Scientist: The target is a thioesterase-like protein from Alphaproteobacteria, with this sequence: MADMNDDGWFDSGRAVVRSDWIDYNGHMNVGYYVVAFDQATEAVCAHFGVGEAYRREANASMFVVEAHVTYDREVLEAAPLAFRSRIVDFDAKRFHLLHRMFHAEQGYLAATNELMCLHVDLAQRRSAPFPPVAMTKVQSLGEAHGRLAPTDGVGRSIRIRRR

The starting design is a 90-residue minibinder: SLRFRDFPLHVEAYRAILRSLEEKLERARRRRAEAEAEGGDGEEIEALDAEIARLEARYESAKRAFEELMEKYGPDFLELYKSVLKDYLS

The predicted pose of the binder on its target:
Amino acid sequence: MADMNDDGWFDSGRAVVRSDWIDYNGHMNVGYYVVAFDQATEAVCAHFGVGEAYRREANASMFVVEAHVTYDREVLEAAPLAFRSRIVDFDAKRFHLLHRMFHAEQGYLAATNELMCLHVDLAQRRSAPFPPVAMTKVQSLGEAHGRLAPTDGVGRSIRIRRR
Amino acid sequence: SLRFRDFPLHVEAYRAILRSLEEKLERARRRRAEAEAEGGDGEEIEALDAEIARLEARYESAKRAFEELMEKYGPDFLELYKSVLKDYLS
């Protein structure tokens, strides 16, 4: 069972569910889950030095090339959220990232977001290896996360689950 | 293999949000016009006007967020994104 207090995951920040994220039925719009998770992705990218500021300075950027979201339990307006992130795997050009969204006070897992992030040279318009400083940081965090206990929710396919 | 996607995930998210609000606005405005044409109940018309105002505010907020996202990435970024994915998957 996922636990917000599980040590070793990257603290990718906090948010509060805004009233404009809530639809008529009192439920968070699925699109706003993506918006909320994007803040966690930026926190990870910024930690590696490949976030928003990097794009203009280096003419390169991370692209999300695959994404998967699960919705485990609903969250209500004004709910405090906490994000935790894990590097599942990486190579010279990519990192495989898993986010968990928790209700920060009640501690339950609300949603997950699994991403494949690819480094792209914008001038050459193709994937490229991380610059050395970023590669060192990706490797450092990825190796630390590789030593953590196995986690569920990675690589899940959409299907009807039968006995 | 990776599934090919035409747009960044967050652009798709905002397009879905805006489309949903546009549909709700169209429905609310159509109902309001019908109620008025039928000589409708003032309370119903007043409630519909309040609903339309709330939907309009949400639409403008989401539209500003989407415009900021598009300025950040731009139409050239979206075409670049498609090109990168096509090469990556080929």

How does it sit on the target?

Colleague: It has three helices, but the prediction cannot place it reliably. All the structures and effects on binding here are a prediction model's plausible guesses, not measurements.

Scientist: Take that as the working design. What do the binder mutations R58N+Y81Q do?

Colleague: The mutant ranks about the same. Small amides replace an arginine in helix 2 and a tyrosine in helix 3, and the placement stays uncertain.

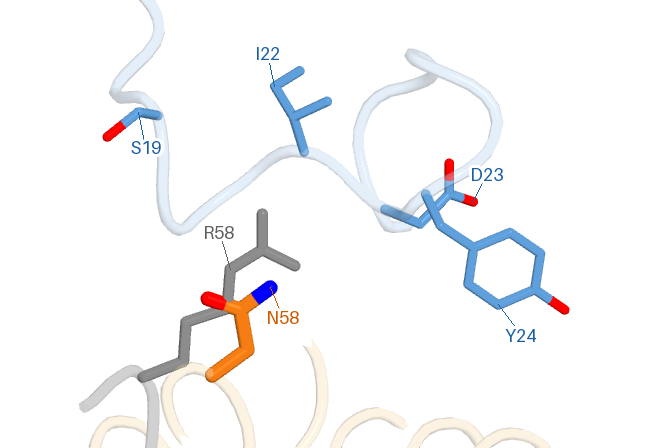
R58N, with the old side chain gray, the new one orange, and target S19, I22, D23 and Y24 blue. Dashes in these pictures mark polar contacts in a single prediction; the text goes by what most predictions agree on, which may be fewer bonds.

Scientist: And E51M+R58W, both in helix 2?

Colleague: That comes out level too. Binder W58 lies against target D20, while M51 finds no regular partner. Neither mutation is kept.

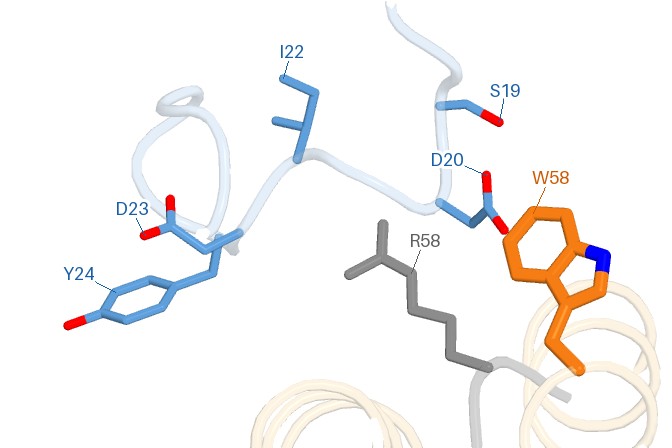
R58W near target D20, I22 and Y24.

Scientist: What about I17W+R58F?

Colleague: It ranks lower. Helices 1 and 2 each gain an aromatic ring, but without a dependable pose before or after, contacts cannot explain the drop.

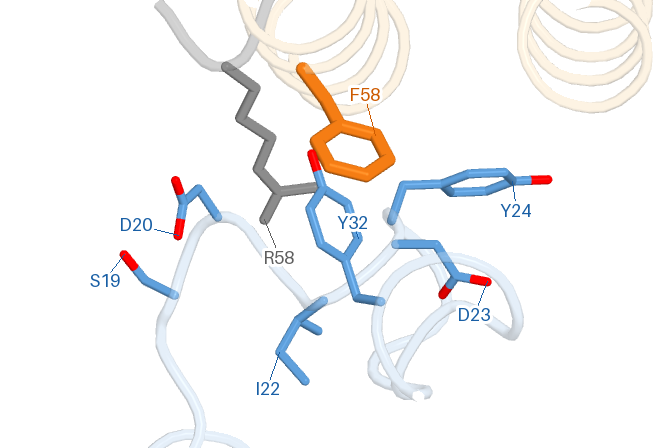
R58F with target D20, Y24 and Y32.

Scientist: How does R58L+Y81M fare?

Colleague: There is no real change. Flexible hydrophobic side chains at these two positions still leave the binder unplaced.

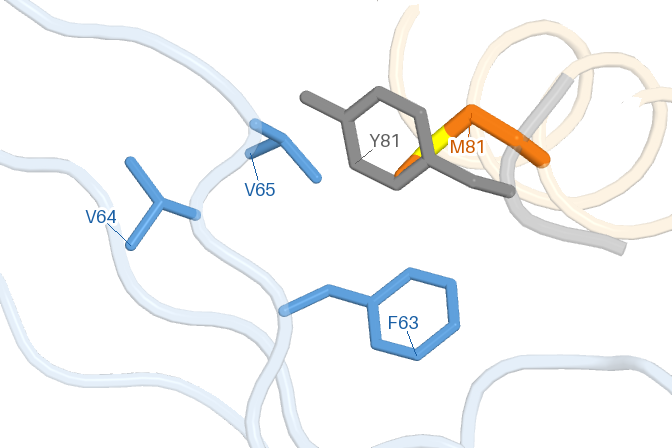
Y81M beside target F63, V64 and V65.

Scientist: What happens with L2I+V84I?

Colleague: This mutant comes out ahead in the prediction and becomes the working design. The binder now has a defined pose, with I84 in helix 3 against target F63, V120 and R126. Isoleucine's extra carbon may help it reach this largely hydrophobic patch of strands. Binder I2, in the opening loop, makes no consistent contact, though the pairing prevents crediting I84 alone.

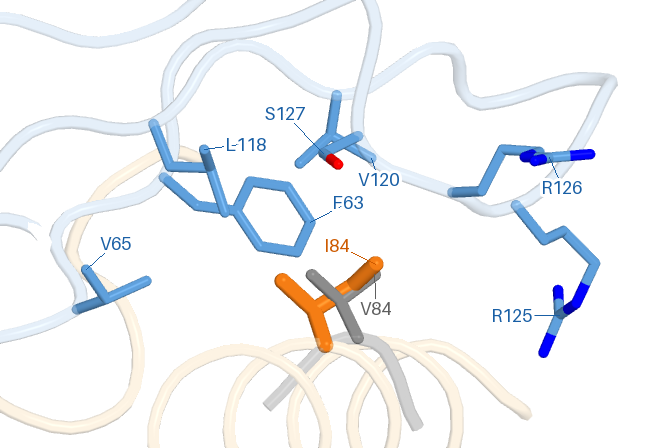
V84I among target F63, V120 and R126.

Scientist: From there, S1R+Y81V?

Colleague: It falls behind, and the pose becomes uncertain again. Binder S1 only grazes target D38, but Y81 rests on target F63 and hydrogen-bonds to the backbone of V64. Valine has neither the reach nor the hydroxyl, a plausible cause, although R1 could contribute.

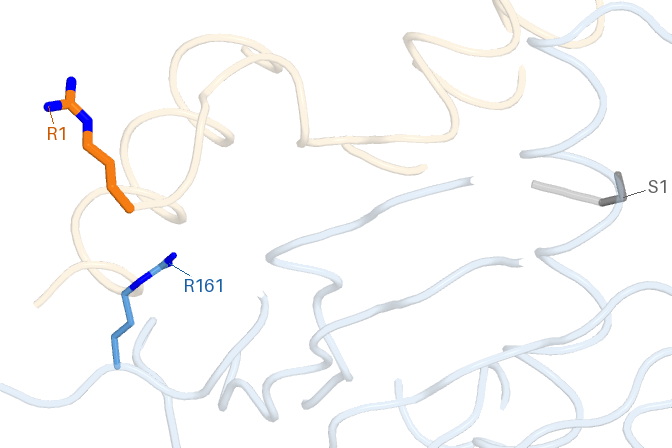
S1R near target R161, with the mutant laid onto the earlier design's pose.

Scientist: What does H10V+D87E give?

Colleague: It ranks far higher, and both mutations carry forward. In helix 1, binder H10 contacts target D38, whereas V10 reaches V35 as well. A compact nonpolar side chain may fit that target helix better. Position 87 in binder helix 3 makes no lasting contact either way. Elsewhere, the backbone of binder Y73 gains a hydrogen bond to target R55, and binder F77 settles against target R55 and L122, so the benefit may be spread across the interface.

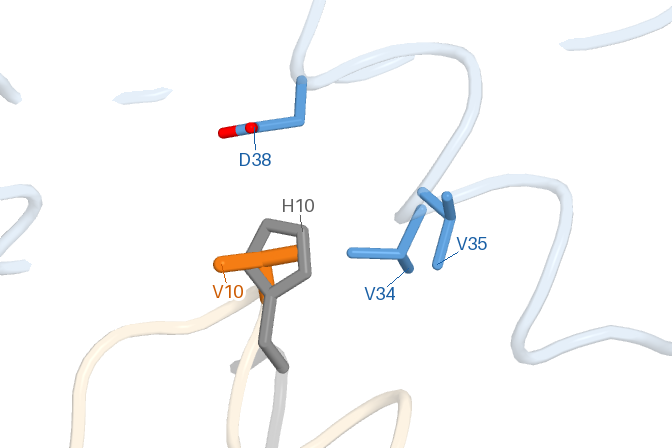
H10V facing target V34, V35 and D38.

Scientist: And F77S+L80M, in helix 3?

Colleague: That comes out far behind. Binder F77 nestles among target R55, F63 and L122, and serine holds none of them. M80 keeps the leucine's contacts with target L122 and R125 but loses F63. The pose shifts: binder L9 and V10 leave the target helix, while R3 forms salt bridges with target D38 and E42. Those apparently cannot replace the lost hydrophobic packing.

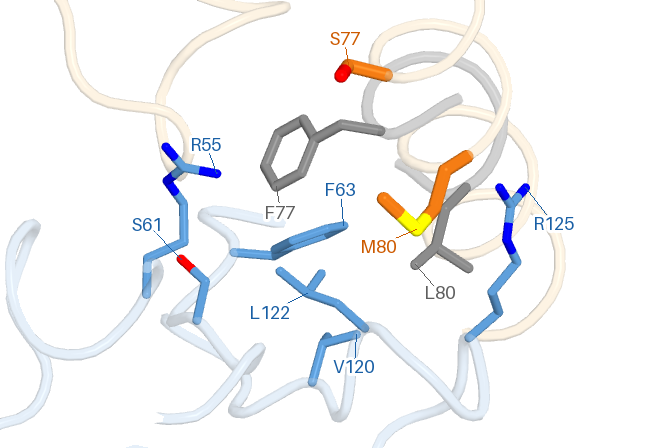
F77S and L80M with target R55, F63, L122 and R125.

Scientist: What about F7G+K24H?

Colleague: The mutant ranks higher and takes over as the working design. Binder loop position 7 has no stable partner as phenylalanine or glycine, and H24 in helix 1 leans on target Y24 just as the lysine does. These contacts don't explain the gain.

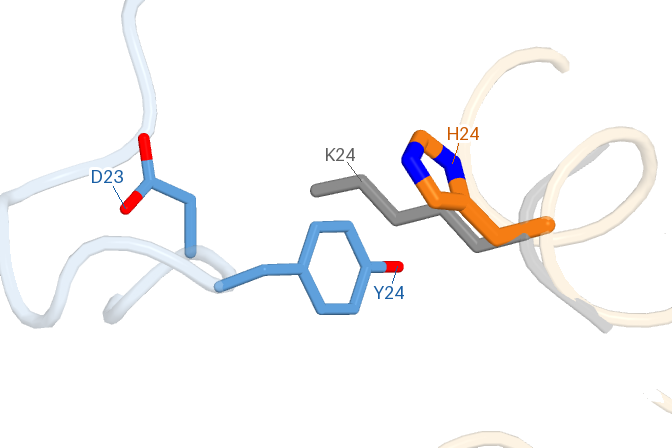
K24H beside target D23 and Y24.

Scientist: How does R3H+S61R compare?

Colleague: It ranks lower. In binder helix 2, the hydrogen bond from S61 to target D20 becomes a salt bridge, while loop position 3 stays unengaged. However, binder S1, F4 and Y14 lose their respective contacts with target I158, V64 and Y32. Accommodating the long arginine may disturb the wider fit, though its effect isn't isolated.

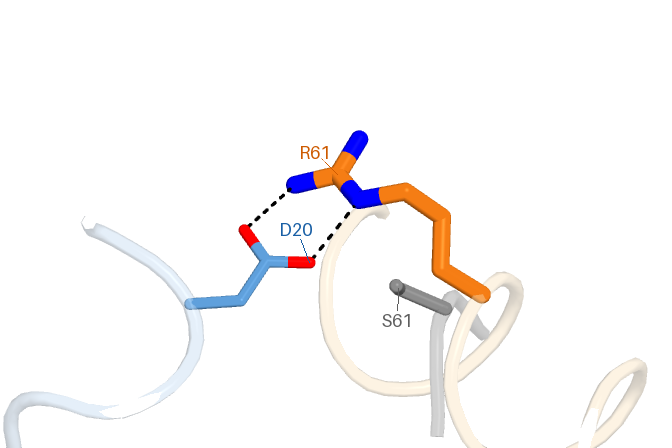
Binder S61R with target D20.

Scientist: And A16I+H24Q, in helix 1?

Colleague: It roughly ties, so the working design stays. Binder I16 just brushes target V30, where alanine has no regular contact. Q24 only skims target D23 and Y24, replacing the histidine's firmer packing. Binder Y14 also leaves target Y32, and binder S61 loses its bond to target D20, with no evident cost.

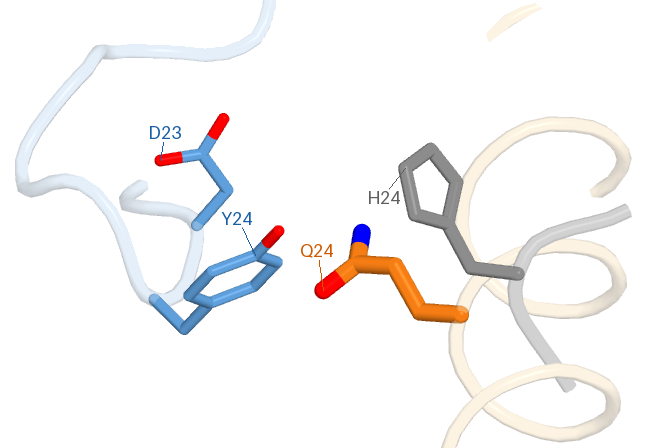
H24Q next to target D23 and Y24.

Scientist: What comes of D6S+F77Y?

Colleague: The ranking hardly moves. Binder Y77 keeps the phenylalanine's contacts with target R55, S61, F63 and L122, and adds a hydrogen bond to that serine. Binder loop position 6 stays free, while S1 loses target I158 and F4 loses target V64 and V65. Either aromatic ring seems acceptable at 77.

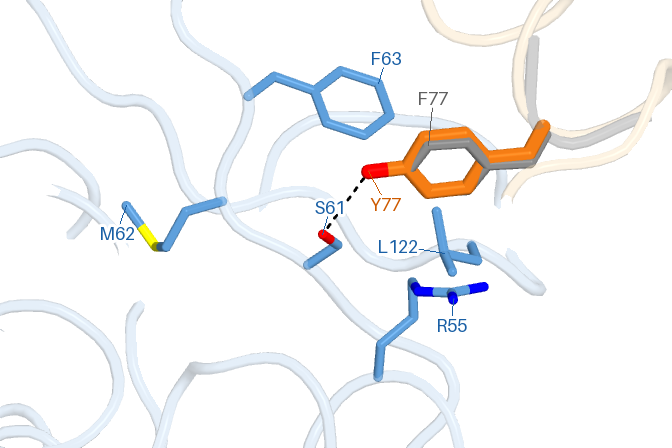
F77Y among target R55, S61, F63 and L122.

Scientist: What about R31K+Y81G?

Colleague: It ranks far lower. Position 31 in binder helix 1 has no consistent partner either way, which points suspicion at 81. Glycine scarcely reaches target F63 and lacks the tyrosine's bond to the V64 backbone, and binder I84 loses F63 too. Glycine also tends to destabilize helices, which may add to the damage.

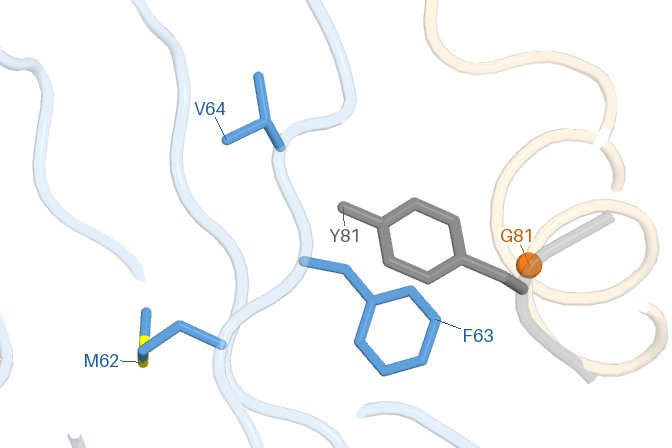
Y81G by target M62, F63 and V64.

Scientist: And D6S+R27E?

Colleague: The prediction puts it about even. Neither binder position engages the target before or after, despite the charge reversal in helix 1. Binder S1 loses target I158, and I2 loses its backbone hydrogen bond with target A67, suggesting those terminal contacts are dispensable.

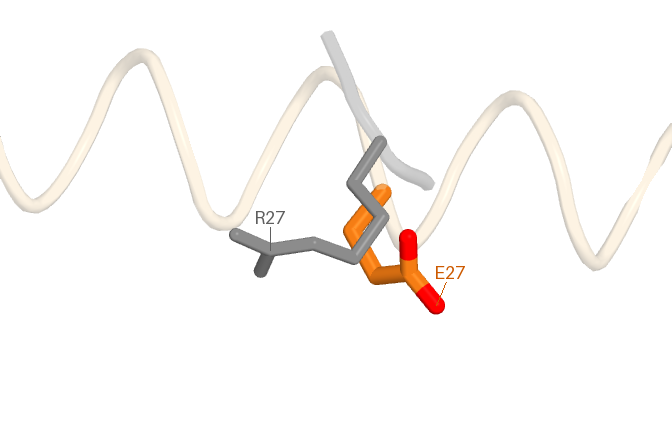
R27E, with no target residue close enough to draw.

Scientist: How does I2N+D76E do?

Colleague: It also ranks about the same. Binder N2 lacks the backbone bond to target A67, and in helix 3, the salt bridge from D76 to target R125 fades to a glancing touch with the longer glutamate. Binder S1 and F4 shed some packing, but R5 gains a hydrogen bond to the target V64 backbone, perhaps compensating.

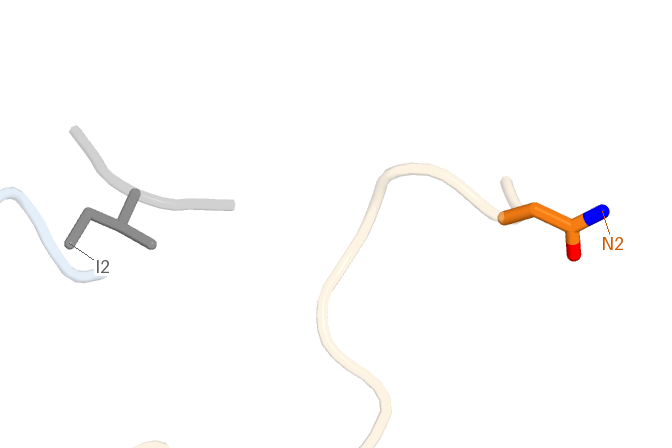
I2N, with the old binder laid onto the new pose and no target residue near enough to draw.

Scientist: What does R58A+Y81A do?

Colleague: It comes out behind. Binder R58 lies along target D20 and hydrogen-bonds to the I22 backbone, whereas alanine hardly reaches D20. Binder A81 still contacts target F63 but loses the bond to V64. Both mutations remove a long hydrogen-bonding side chain, so either could be responsible.

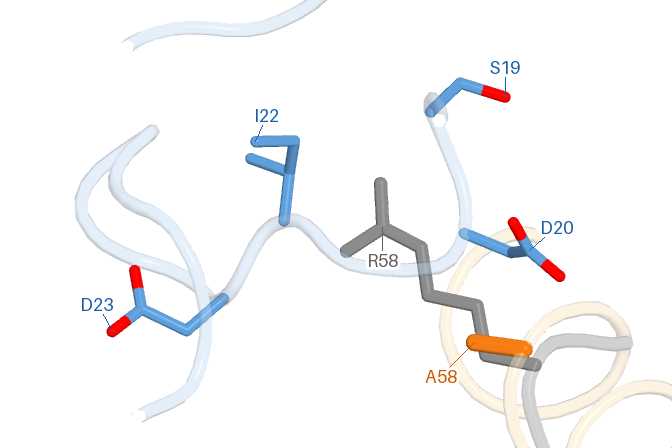
R58A near target S19, D20, I22 and D23.

Scientist: And Y73D+Y81F?

Colleague: That mutant lands far behind. Binder F81 keeps a ring on target F63 but has no hydroxyl for the V64 backbone. In helix 2, D73 merely brushes target R55, losing the backbone hydrogen bond Y73 makes. Binder V10 and K72 also lose packing against target V35 and E52, respectively. This fits a role for the Y81 hydroxyl, but Y73D may account for much of the drop.

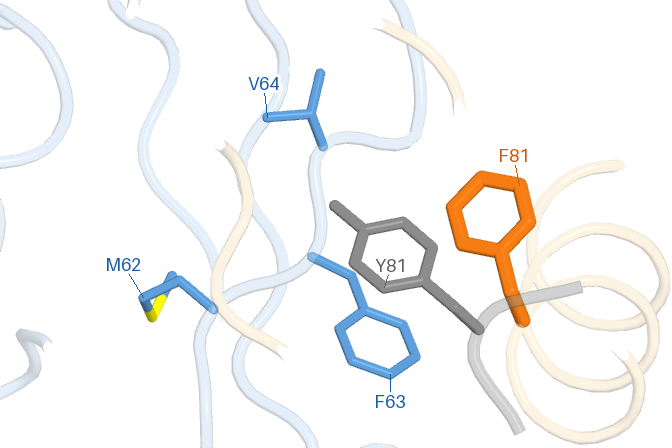
Y81F alongside target M62, F63 and V64.

Scientist: What about S61N+L85Q?

Colleague: It comes out level and isn't kept. Binder N61 gives up the serine's hydrogen bond to target D20. In helix 3, Q85 retains the leucine's contact with target V65 and adds a hydrogen bond to the V64 backbone. Binder Y88 switches its hydrogen bond from target E66 to R94, and binder F4 loses some packing. The gains and losses may cancel.

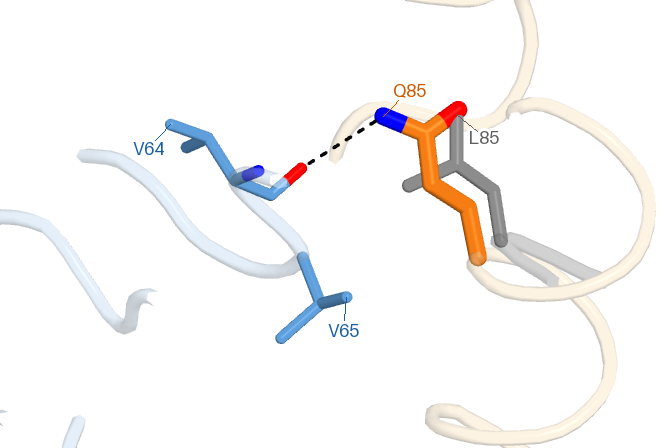
L85Q against target V64 and V65.

Scientist: Which design is best overall?

Colleague: The one carrying L2I+F7G+H10V+K24H+V84I+D87E. It ranks far higher than the start and has a confidently predicted interface: SIRFRDGPLVVEAYRAILRSLEEHLERARRRRAEAEAEGGDGEEIEALDAEIARLEARYESAKRAFEELMEKYGPDFLELYKSILKEYLS

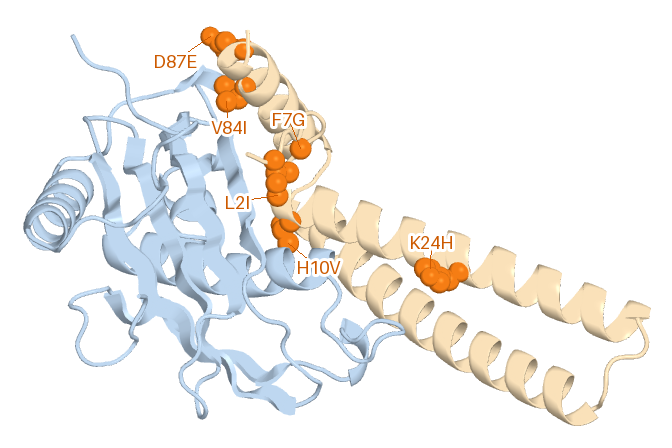
The final complex, with the target pale blue, the binder pale orange, and side chains that differ from the start as orange spheres.

Scientist: So what does this target want from a binder?

Colleague: The predictions favor hydrophobic cover over target F63, V120 and L122 from binder helix 3: an aromatic ring at 77, leucine at 80 and isoleucine at 84. At 81 they favor tyrosine, which combines packing with a hydrogen bond to the target V64 backbone. Once the binder has a pose, every mutant replacing Y81 ranks lower, though each carries a second mutation.

In binder helix 1, they favor a compact nonpolar residue at 10, joining L9, A13, Y14 and I17 along the target helix from G31 to D38. Polar contacts complete the modelled interface, with binder R58 and S61 at target D20, and binder K72 and Y73 around target E52 and R55.

They argue against shrinking 77 or 81, and against trading broad packing for a new salt bridge. Contacts from the binder's opening loop look more expendable, and an added hydrogen bond is no guarantee of stronger predicted binding.